Biochemist: The target is chicken TBC1 domain family member 23 (TBC1D23): QLPADLRAKVWKIALNVVGKGDSLASWDGCLDLPEQSIIHKDCQELIDRLSVPEDEKSVLLLDIESVITFYCKSRNVKYSSCLGWIHLLRPLVHLRLPRSDLYNCFYAIMNKYIPRDCFLKGRPFHLFRLLLQYHEPELCSFLDTKKMTPDSYALNWLGSLFSYYCSTEVTQAIWDGYLQQA

The starting antibody Fv, numbered sequentially along each chain, is: VH: EVQLVQSGAEVKKPGESLKISCKGSGYSFTTYWIGWVRQMPGKGLEWMGMIYPDDETEQYSPSFQGQVTISADKSITTAYLQWSSLKASDTAMYYCARLDYGTYGWFDPWGQGTLVTVSS VL: DIVMTQTPLSSPVTLGQPASISCRSSQSLVQRDGNTYLSWLQQRPGQPPRLLIYKISNRFSGVPDRFSGSGAGTDFTLKISRVEAEDVGVYYCMQATHIPLTFGGGTKVEIK

Computed backbone of the complex, before any changes:
């Protein structure tokens, strides 16, 4: 387990984004996607659950909304709430990263760890169960006892890099170990 | 010693395609941007774009967006600049340079340059 | 796009005398992180550019101490305290605060 004050630094190194700089410097600053209201709503819901001073929430909301908006524009991807991106951003937002680091970490996670096709019956779900059984056999046995198939519990986990069903503290503990496995 | 070595000079006709290369050595290729800079004969320097080889993030100058393709192959520590259809106005010296964008904002080192001549 | 304006366009200098090159940006070069990503490059005849100064005033490794940079915000200066024959070439300022990255038009330093 990483000390909380070191976590941001370690994750930036593990994701190889220390030297990447401010990718948003190329962005025109416009929040004008057709789906912008959905992005805003999802970002607001994330912010509302955070334990931060009210005066900091508006800046953080703008940062998160900017990150999602720029990613969609730069990758030509349409945002949807079911993509699970809010769950990916949640552990990063709790690190209180500057906007440029937030974006670069998000981009690196999407690029390196999120399967392009998160299908219920895809090869990643089979591999996921094998890795889970190797590393966390007690959790795997518990899920089997509840008769949860890998397709049913892995879809949201793989799409959100294990964030979906976990508290921020648990997710960060998982990411501390997982991201260092380069 | 950190080095960027570019492919040799090219003489082409309008409409032909071209891909020039920039091979890096002596440093961790994936932890820095590689930028491409054009210098037209007798003129100054123009930034064309850059790539972060680790995750292949690309940034283009608006003047060059859609005109060229920047790519990288990290397994052979090589970046590329590519045209699908050359124009006479593409005649220039092309430099690659390593960019430390995240800390210092500098280009170092620079490749030796690749002269591209496009004439009918 | 950030316009970088250099003056003078040409600077003929007597050996051993100082030279001063001005670079002005159309917008502030102060980044959100508080740093100013302004560099100076030297291009000797027939050679690729070479980094001299980064972040306004820091000399790059191997650059003689007769080169110095100063400035803030939108106004920057490169000084050569005593010009030597090897200093002949074109000098460019460059900013990396904004994308696209942009260069000044260049200043030719030559011995008269």
């Amino acid at each position: 387990q990483l000390p909380a004050d070191l976590r941001a630094k370690v994750w930036k190194i593990a994701l190889n984004v220390v030297g990447k700089g401010d990718s948003l410097a190329s962005w025109d600053g416009c929040l004008d996607l057709p789906e912008q209201s959905i992005i805003h709503k999802d970002c607001q819901e994330l912010i509302d659950r955070l334990s931060v001073p009210e005066d900091e929430k508006s800046v953080l909301l703008l940062d998160i909304e900017s990150v999602i908006t720029f990613y969609c524009k730069s990758r030509n991807v349409k945002y949807s709430s079911c993509l699970g991106w809010i769950h990916l951003l949640r552990p990063l937002v709790h690190l209180r990263l500057p906007r440029s680091d937030l974006y670069n970490c998000f981009y690196a996670i999407m690029n390196k760890y999120i399967p392009r096709d998160c299908f219920l019956k895809g090869r990643p779900f089979h591999l996921f169960r094998l890795l889970l059984q190797y590393h966390e056999p007690e959790l795997c046995s518990f899920l089997d006892t509840k008769k949860m198939t890998p397709d049913s519990y892995a879809l949201n986990w793989l799409g959100s890099l294990f964030s979906y069903y976990c508290s921020t503290e648990v997710t960060q503990a998982i990411w501390d170990g997982y991201l260092q496995q380069a | 010693e950190v080095q960027l070595v570019q492919s040799g000079a090219e003489v082409k006709k309008p409409g032909e395609s071209l891909k020039i290369s920039c091979k890096g050595s002596g440093y961790s290729f994936t932890t820095y941007w590689i930028g491409w800079v054009r210098q037209m004969p007798g003129k100054g320097l123009e930034w064309m774009g850059m790539i972060y080889p680790d995750d292949e993030t690309e940034q283009y100058s608006p003047s060059f967006q859609g005109q060229v393709t920047i790519s990288a192959d990290k397994s052979i520590t090589t970046a590329y600049l590519q045209w699908s259809s050359l124009k006479a106005s593409d005649t220039a010296m092309y430099y690659c340079a390593r960019l430390d964008y995240g800390t210092y904002g500098w280009f170092d080192p620079w490749g030796q340059g690749t002269l591209v001549t496009v004439s009918s | 796009d950030i316009v970088m304006t250099q003056t003078p366009l040409s600077s003929p200098v007597t050996l051993g005398q100082p030279a001063s090159i001005s670079c002005r940006s159309s917008q502030s070069l102060v980044q959100r992180d508080g740093n100013t990503y302004l560099s100076w490059l030297q291009q000797r005849p027939g050679q690729p550019p070479r980094l001299l100064i980064y972040k306004i005033s820091n000399r790059f490794s191997g650059v003689p101490d007769r080169f110095s940079g100063s400035g803030a915000g939108t106004d920057f200066t490169l000084k050569i305290s005593r010009v030597e024959a090897e200093d002949v070439g074109v000098y460019y300022c460059m900013q990396a605060t904004h994308i696209p990255l942009t260069f000044g038009g260049g200043t030719k330093v030559e011995i008269k």

Structural biologist: All structures and outcomes here come from comparing computed predictions, not from measurements.

Biochemist: What does heavy Tyr52Ser do in CDR-H2?

Structural biologist: It is predicted to bind far worse. The tyrosine hydrogen-bonds to the backbone of target Asn16 and lies against target Lys20. Serine keeps a hydroxyl but probably cannot reach either partner, and the antibody is no longer placed reliably.

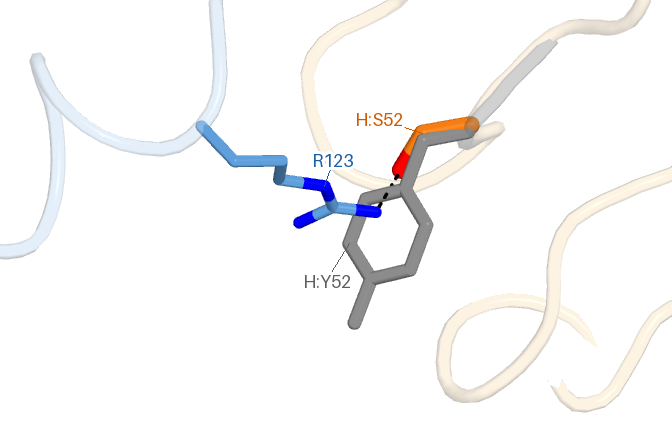
Heavy Tyr52Ser near target Arg123, with the old binder laid onto the new pose, the old side chain gray, the new one orange and target residues blue. These views use one predicted model apiece and draw its polar contacts as dashes; the description keeps to bonds found in a majority of the models.

Biochemist: And heavy Tyr52Glu?

Structural biologist: That also comes out far behind the start, with an uncertain pose. Glutamate could in principle pair with target Lys20, but charge apparently cannot replace the ring and its hydroxyl.

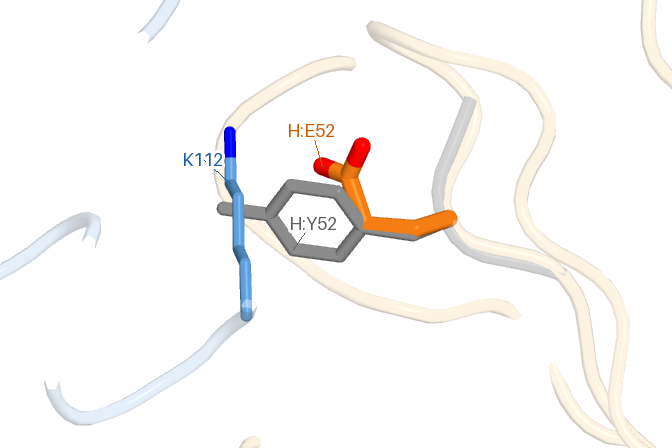
Heavy Tyr52Glu near target Lys112, with the old binder overlaid on the new pose.

Biochemist: What about heavy Asp100Asn in CDR-H3?

Structural biologist: It is expected to hurt badly. No dependable binding arrangement emerges, although the aspartate has no steady target contact to lose. Its charge may help organize the loop, but the contacts don't explain the result.

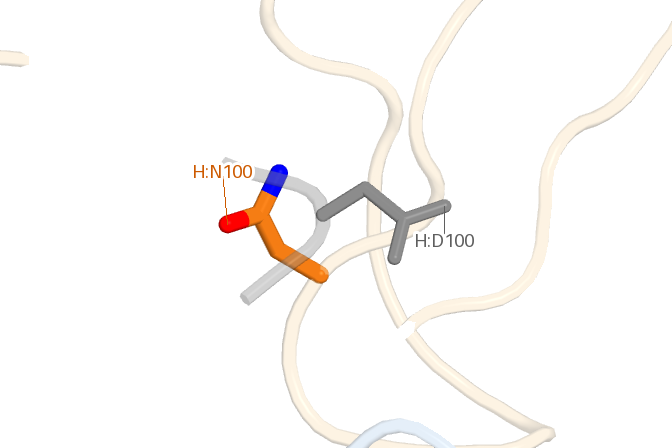
Heavy Asp100Asn, with no target residue close enough to draw.

Biochemist: How does light Asp33Met fare in CDR-L1?

Structural biologist: The modelled interaction gets weaker, so the start remains the working design. Neither residue consistently touches the target. Light Arg32 no longer sits near the like-charged target Arg99, which ought to be favorable, so the cause is unclear.

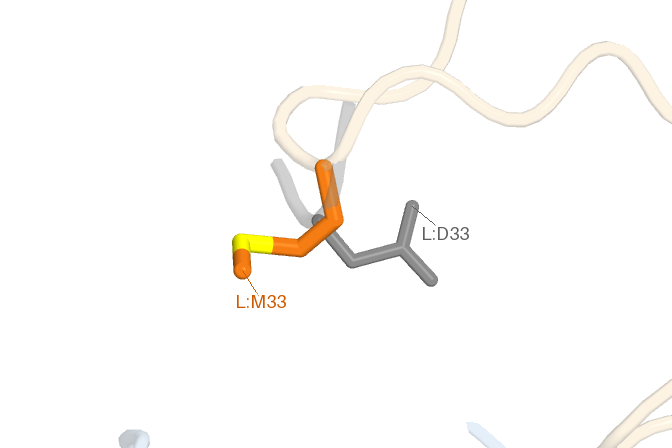
Light Asp33Met, with no target residue within drawing range.

Biochemist: And light Asp33Glu at the same position?

Structural biologist: It is predicted to bind better and becomes the working design. Glutamate keeps the charge and adds one methylene, apparently enough reach to rest against target Pro98 and hydrogen-bond to target Ser100, in a helix. Heavy Tyr101 also gains packing against target Lys20.

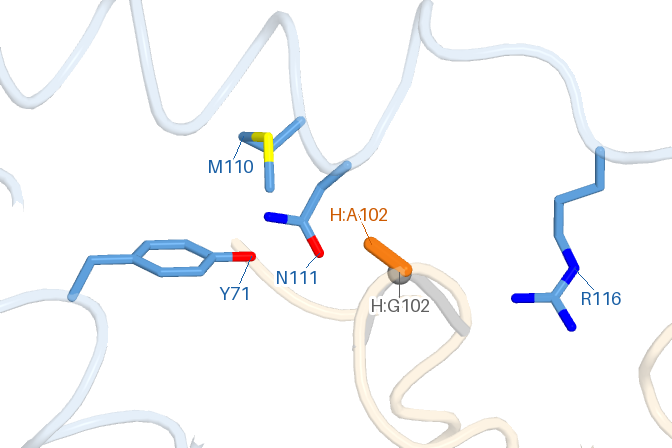
Biochemist: Before going on, I need those two taken in order: the round with heavy Gln59Glu and heavy Gly102Ala precedes light Asp33Glu. How does that pair compare with the start?

Structural biologist: It comes out far behind and is not kept. Heavy Gln59 hydrogen-bonds to target Ser26, and heavy Gly102 makes a backbone hydrogen bond with target Gly19. With both changed, the pose is uncertain. The new charge or the added methyl could be responsible, but the pair doesn't separate them. Light Asp33Glu then follows as the working design.

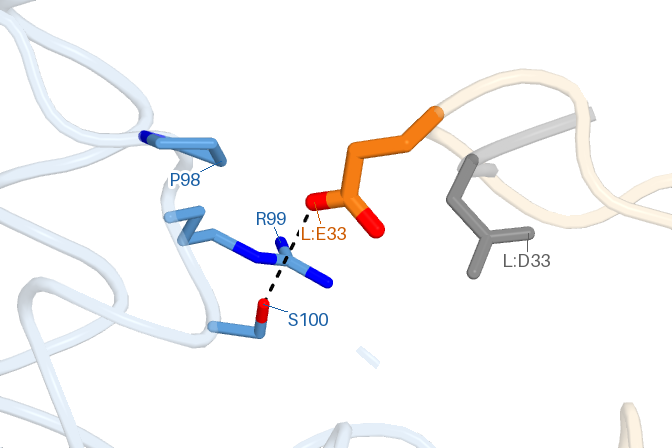
Light Asp33Glu with target Pro98, Arg99 and Ser100.

Biochemist: From there, what do heavy Thr57Leu and light Glu33Ile do?

Structural biologist: Together they are expected to hurt. Leucine lies against target Lys20 and Tyr107 but gives up threonine's hydrogen bond to the lysine. Isoleucine loses the contacts with target Pro98 and Ser100, and the salt bridge from light Arg32 to target Asp63 goes too. The light-chain losses are a plausible cause, though neither mutation is isolated.

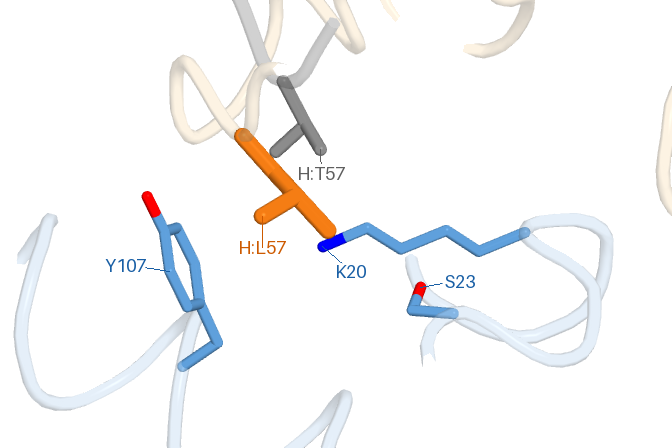
Heavy Thr57Leu with target Lys20, Ser23 and Tyr107.

Biochemist: How about heavy Thr31Ser with heavy Thr57Val?

Structural biologist: The modelled interaction gets stronger, and both are carried forward. In CDR-H1, Thr31 only grazes target Asn16 and Gly19, whereas serine hydrogen-bonds to that asparagine. Valine trades threonine's contacts with target Lys20 for packing against target Tyr107, a ring that suits a nonpolar neighbor. Either mutation could supply the gain.

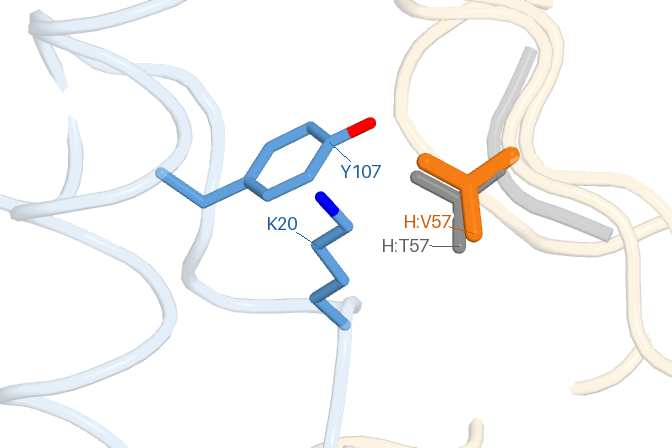
Heavy Thr57Val with target Lys20 and Tyr107.

Biochemist: What comes of heavy Tyr101Lys with light Ile99Thr?

Structural biologist: Predicted binding is about unchanged, and the working design stays. Lysine keeps tyrosine's packing against target Gly21, loses that against Lys20, and hydrogen-bonds to the target backbone at Gly19 and Asp22. In CDR-L3, threonine only brushes target Ser26, where isoleucine covers both Ala25 and Ser26. Gains and losses may cancel.

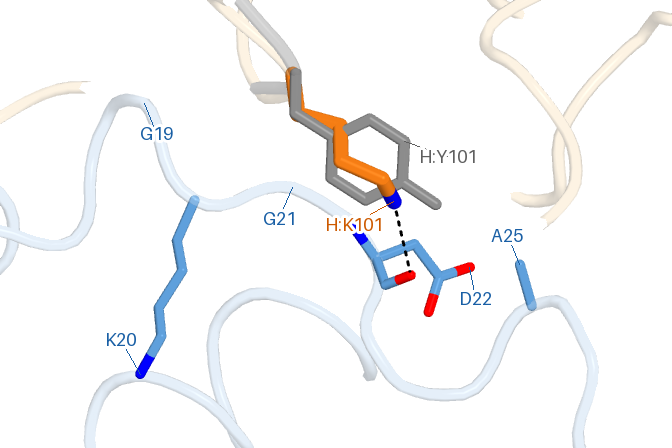
Heavy Tyr101Lys with target Gly19, Lys20, Gly21, Asp22 and Ala25.

Biochemist: And heavy Asp55Val in CDR-H2?

Structural biologist: It is predicted to bind far worse. The aspartate forms a salt bridge with target Lys20 and sits against target Tyr107. Valine cannot balance the lysine's charge, which may be why no convincing pose remains.

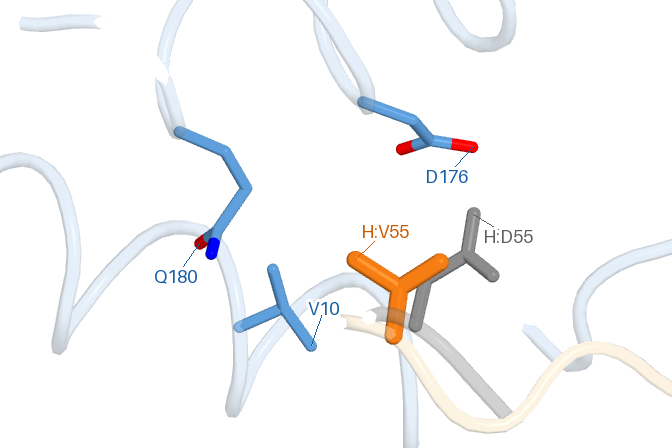
Heavy Asp55Val near target Val10, Asp176 and Gln180, with the old binder overlaid on the new pose.

Biochemist: What about light Gln31His with light Ile99Phe?

Structural biologist: They come out slightly ahead in the prediction and join the working design. Glutamine has no steady partner, while histidine touches and hydrogen-bonds to target Asp22. Phenylalanine covers the same helical target residues as isoleucine, Ala25 and Ser26. The small gain could reflect the new bond, the larger nonpolar surface or both.

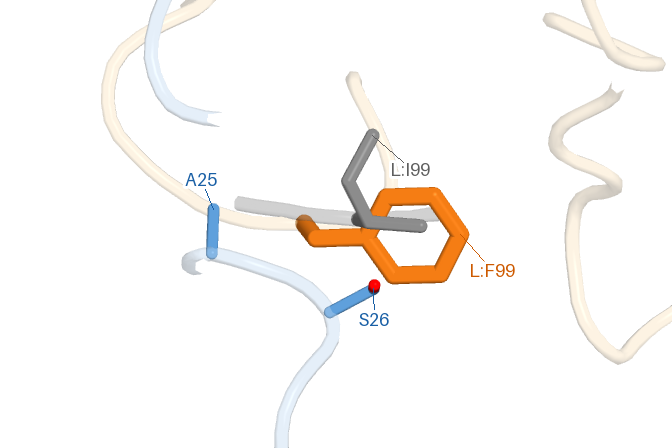
Light Ile99Phe with target Ala25 and Ser26.

Biochemist: How does heavy Tyr52Thr fare?

Structural biologist: The modelled interaction gets much weaker, and the pose becomes unreliable. Like serine and glutamate, threonine presumably cannot both lie along target Lys20 and bond to the backbone of target Asn16.

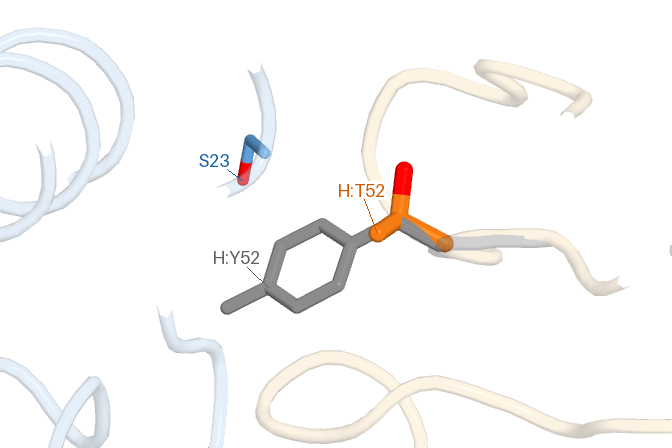
Heavy Tyr52Thr near target Ser23, with the old binder overlaid on the new pose.

Biochemist: What happens in the round with heavy Asp55Gln and light Glu33Tyr?

Structural biologist: It falls far behind in the prediction. Glutamine stays against target Tyr107 but reduces the salt bridge with target Lys20 to a hydrogen bond, and heavy Asp54 loses its bonds to target Asn16 and Lys112. Tyrosine reaches target Asp63, Pro98 and Arg99 but gives up glutamate's bonds to target Ser100. Lost charge pairing would fit the valine result at heavy position 55, though either mutation may contribute.

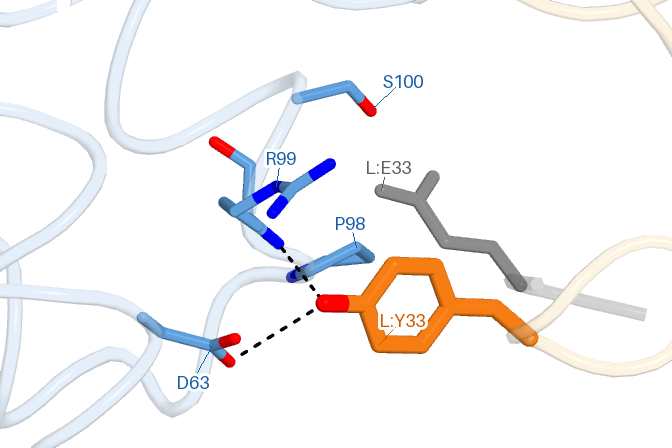
Light Glu33Tyr with target Asp63, Pro98, Arg99 and Ser100.

Biochemist: And heavy Asp100Leu?

Structural biologist: It is expected to hurt greatly. The aspartate only skims target Gly19, and leucine finds no steady partner. Despite some new contacts elsewhere, heavy Tyr101 loses its packing against target Lys20 and Gly21, and heavy Asp54 its hydrogen bond to target Asn16. Together with the asparagine result, this suggests that aspartate supports the shape of CDR-H3.

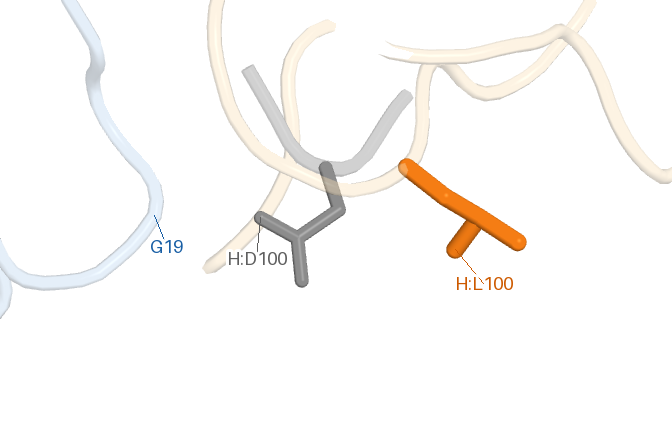
Heavy Asp100Leu with target Gly19.

Biochemist: Which design ranks highest overall?

Structural biologist: The one with heavy Thr31Ser and Thr57Val plus light Gln31His, Asp33Glu and Ile99Phe, which is predicted to bind far better than the start: VH: EVQLVQSGAEVKKPGESLKISCKGSGYSFTSYWIGWVRQMPGKGLEWMGMIYPDDEVEQYSPSFQGQVTISADKSITTAYLQWSSLKASDTAMYYCARLDYGTYGWFDPWGQGTLVTVSS VL: DIVMTQTPLSSPVTLGQPASISCRSSQSLVHREGNTYLSWLQQRPGQPPRLLIYKISNRFSGVPDRFSGSGAGTDFTLKISRVEAEDVGVYYCMQATHFPLTFGGGTKVEIK

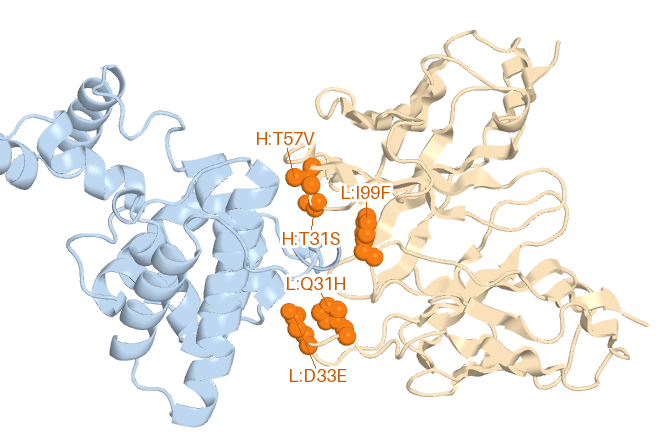
The final complex, with the target pale blue, the binder pale orange and side chains that differ from the start as orange spheres.

Biochemist: So what does this target want from a binder?

Structural biologist: The predictions favor a heavy chain that grips the target loop from Asn16 to Asp22. Heavy Trp33 and Tyr52 supply rings against target Lys20, while heavy Asp55 and Asp54 pair with target Lys20 and Lys112, respectively. At light position 33, they favor glutamate, long enough to reach target Ser100.

With support only from paired mutations, they also favor a small hydrogen-bonding residue at heavy 31 with a compact nonpolar one at heavy 57, and slightly favor histidine at light 31 with phenylalanine at light 99. They argue against removing the ring of heavy Tyr52, neutralizing heavy Asp55 or Asp100, putting a hydrophobic residue at light 33, or combining heavy Gln59Glu with Gly102Ala.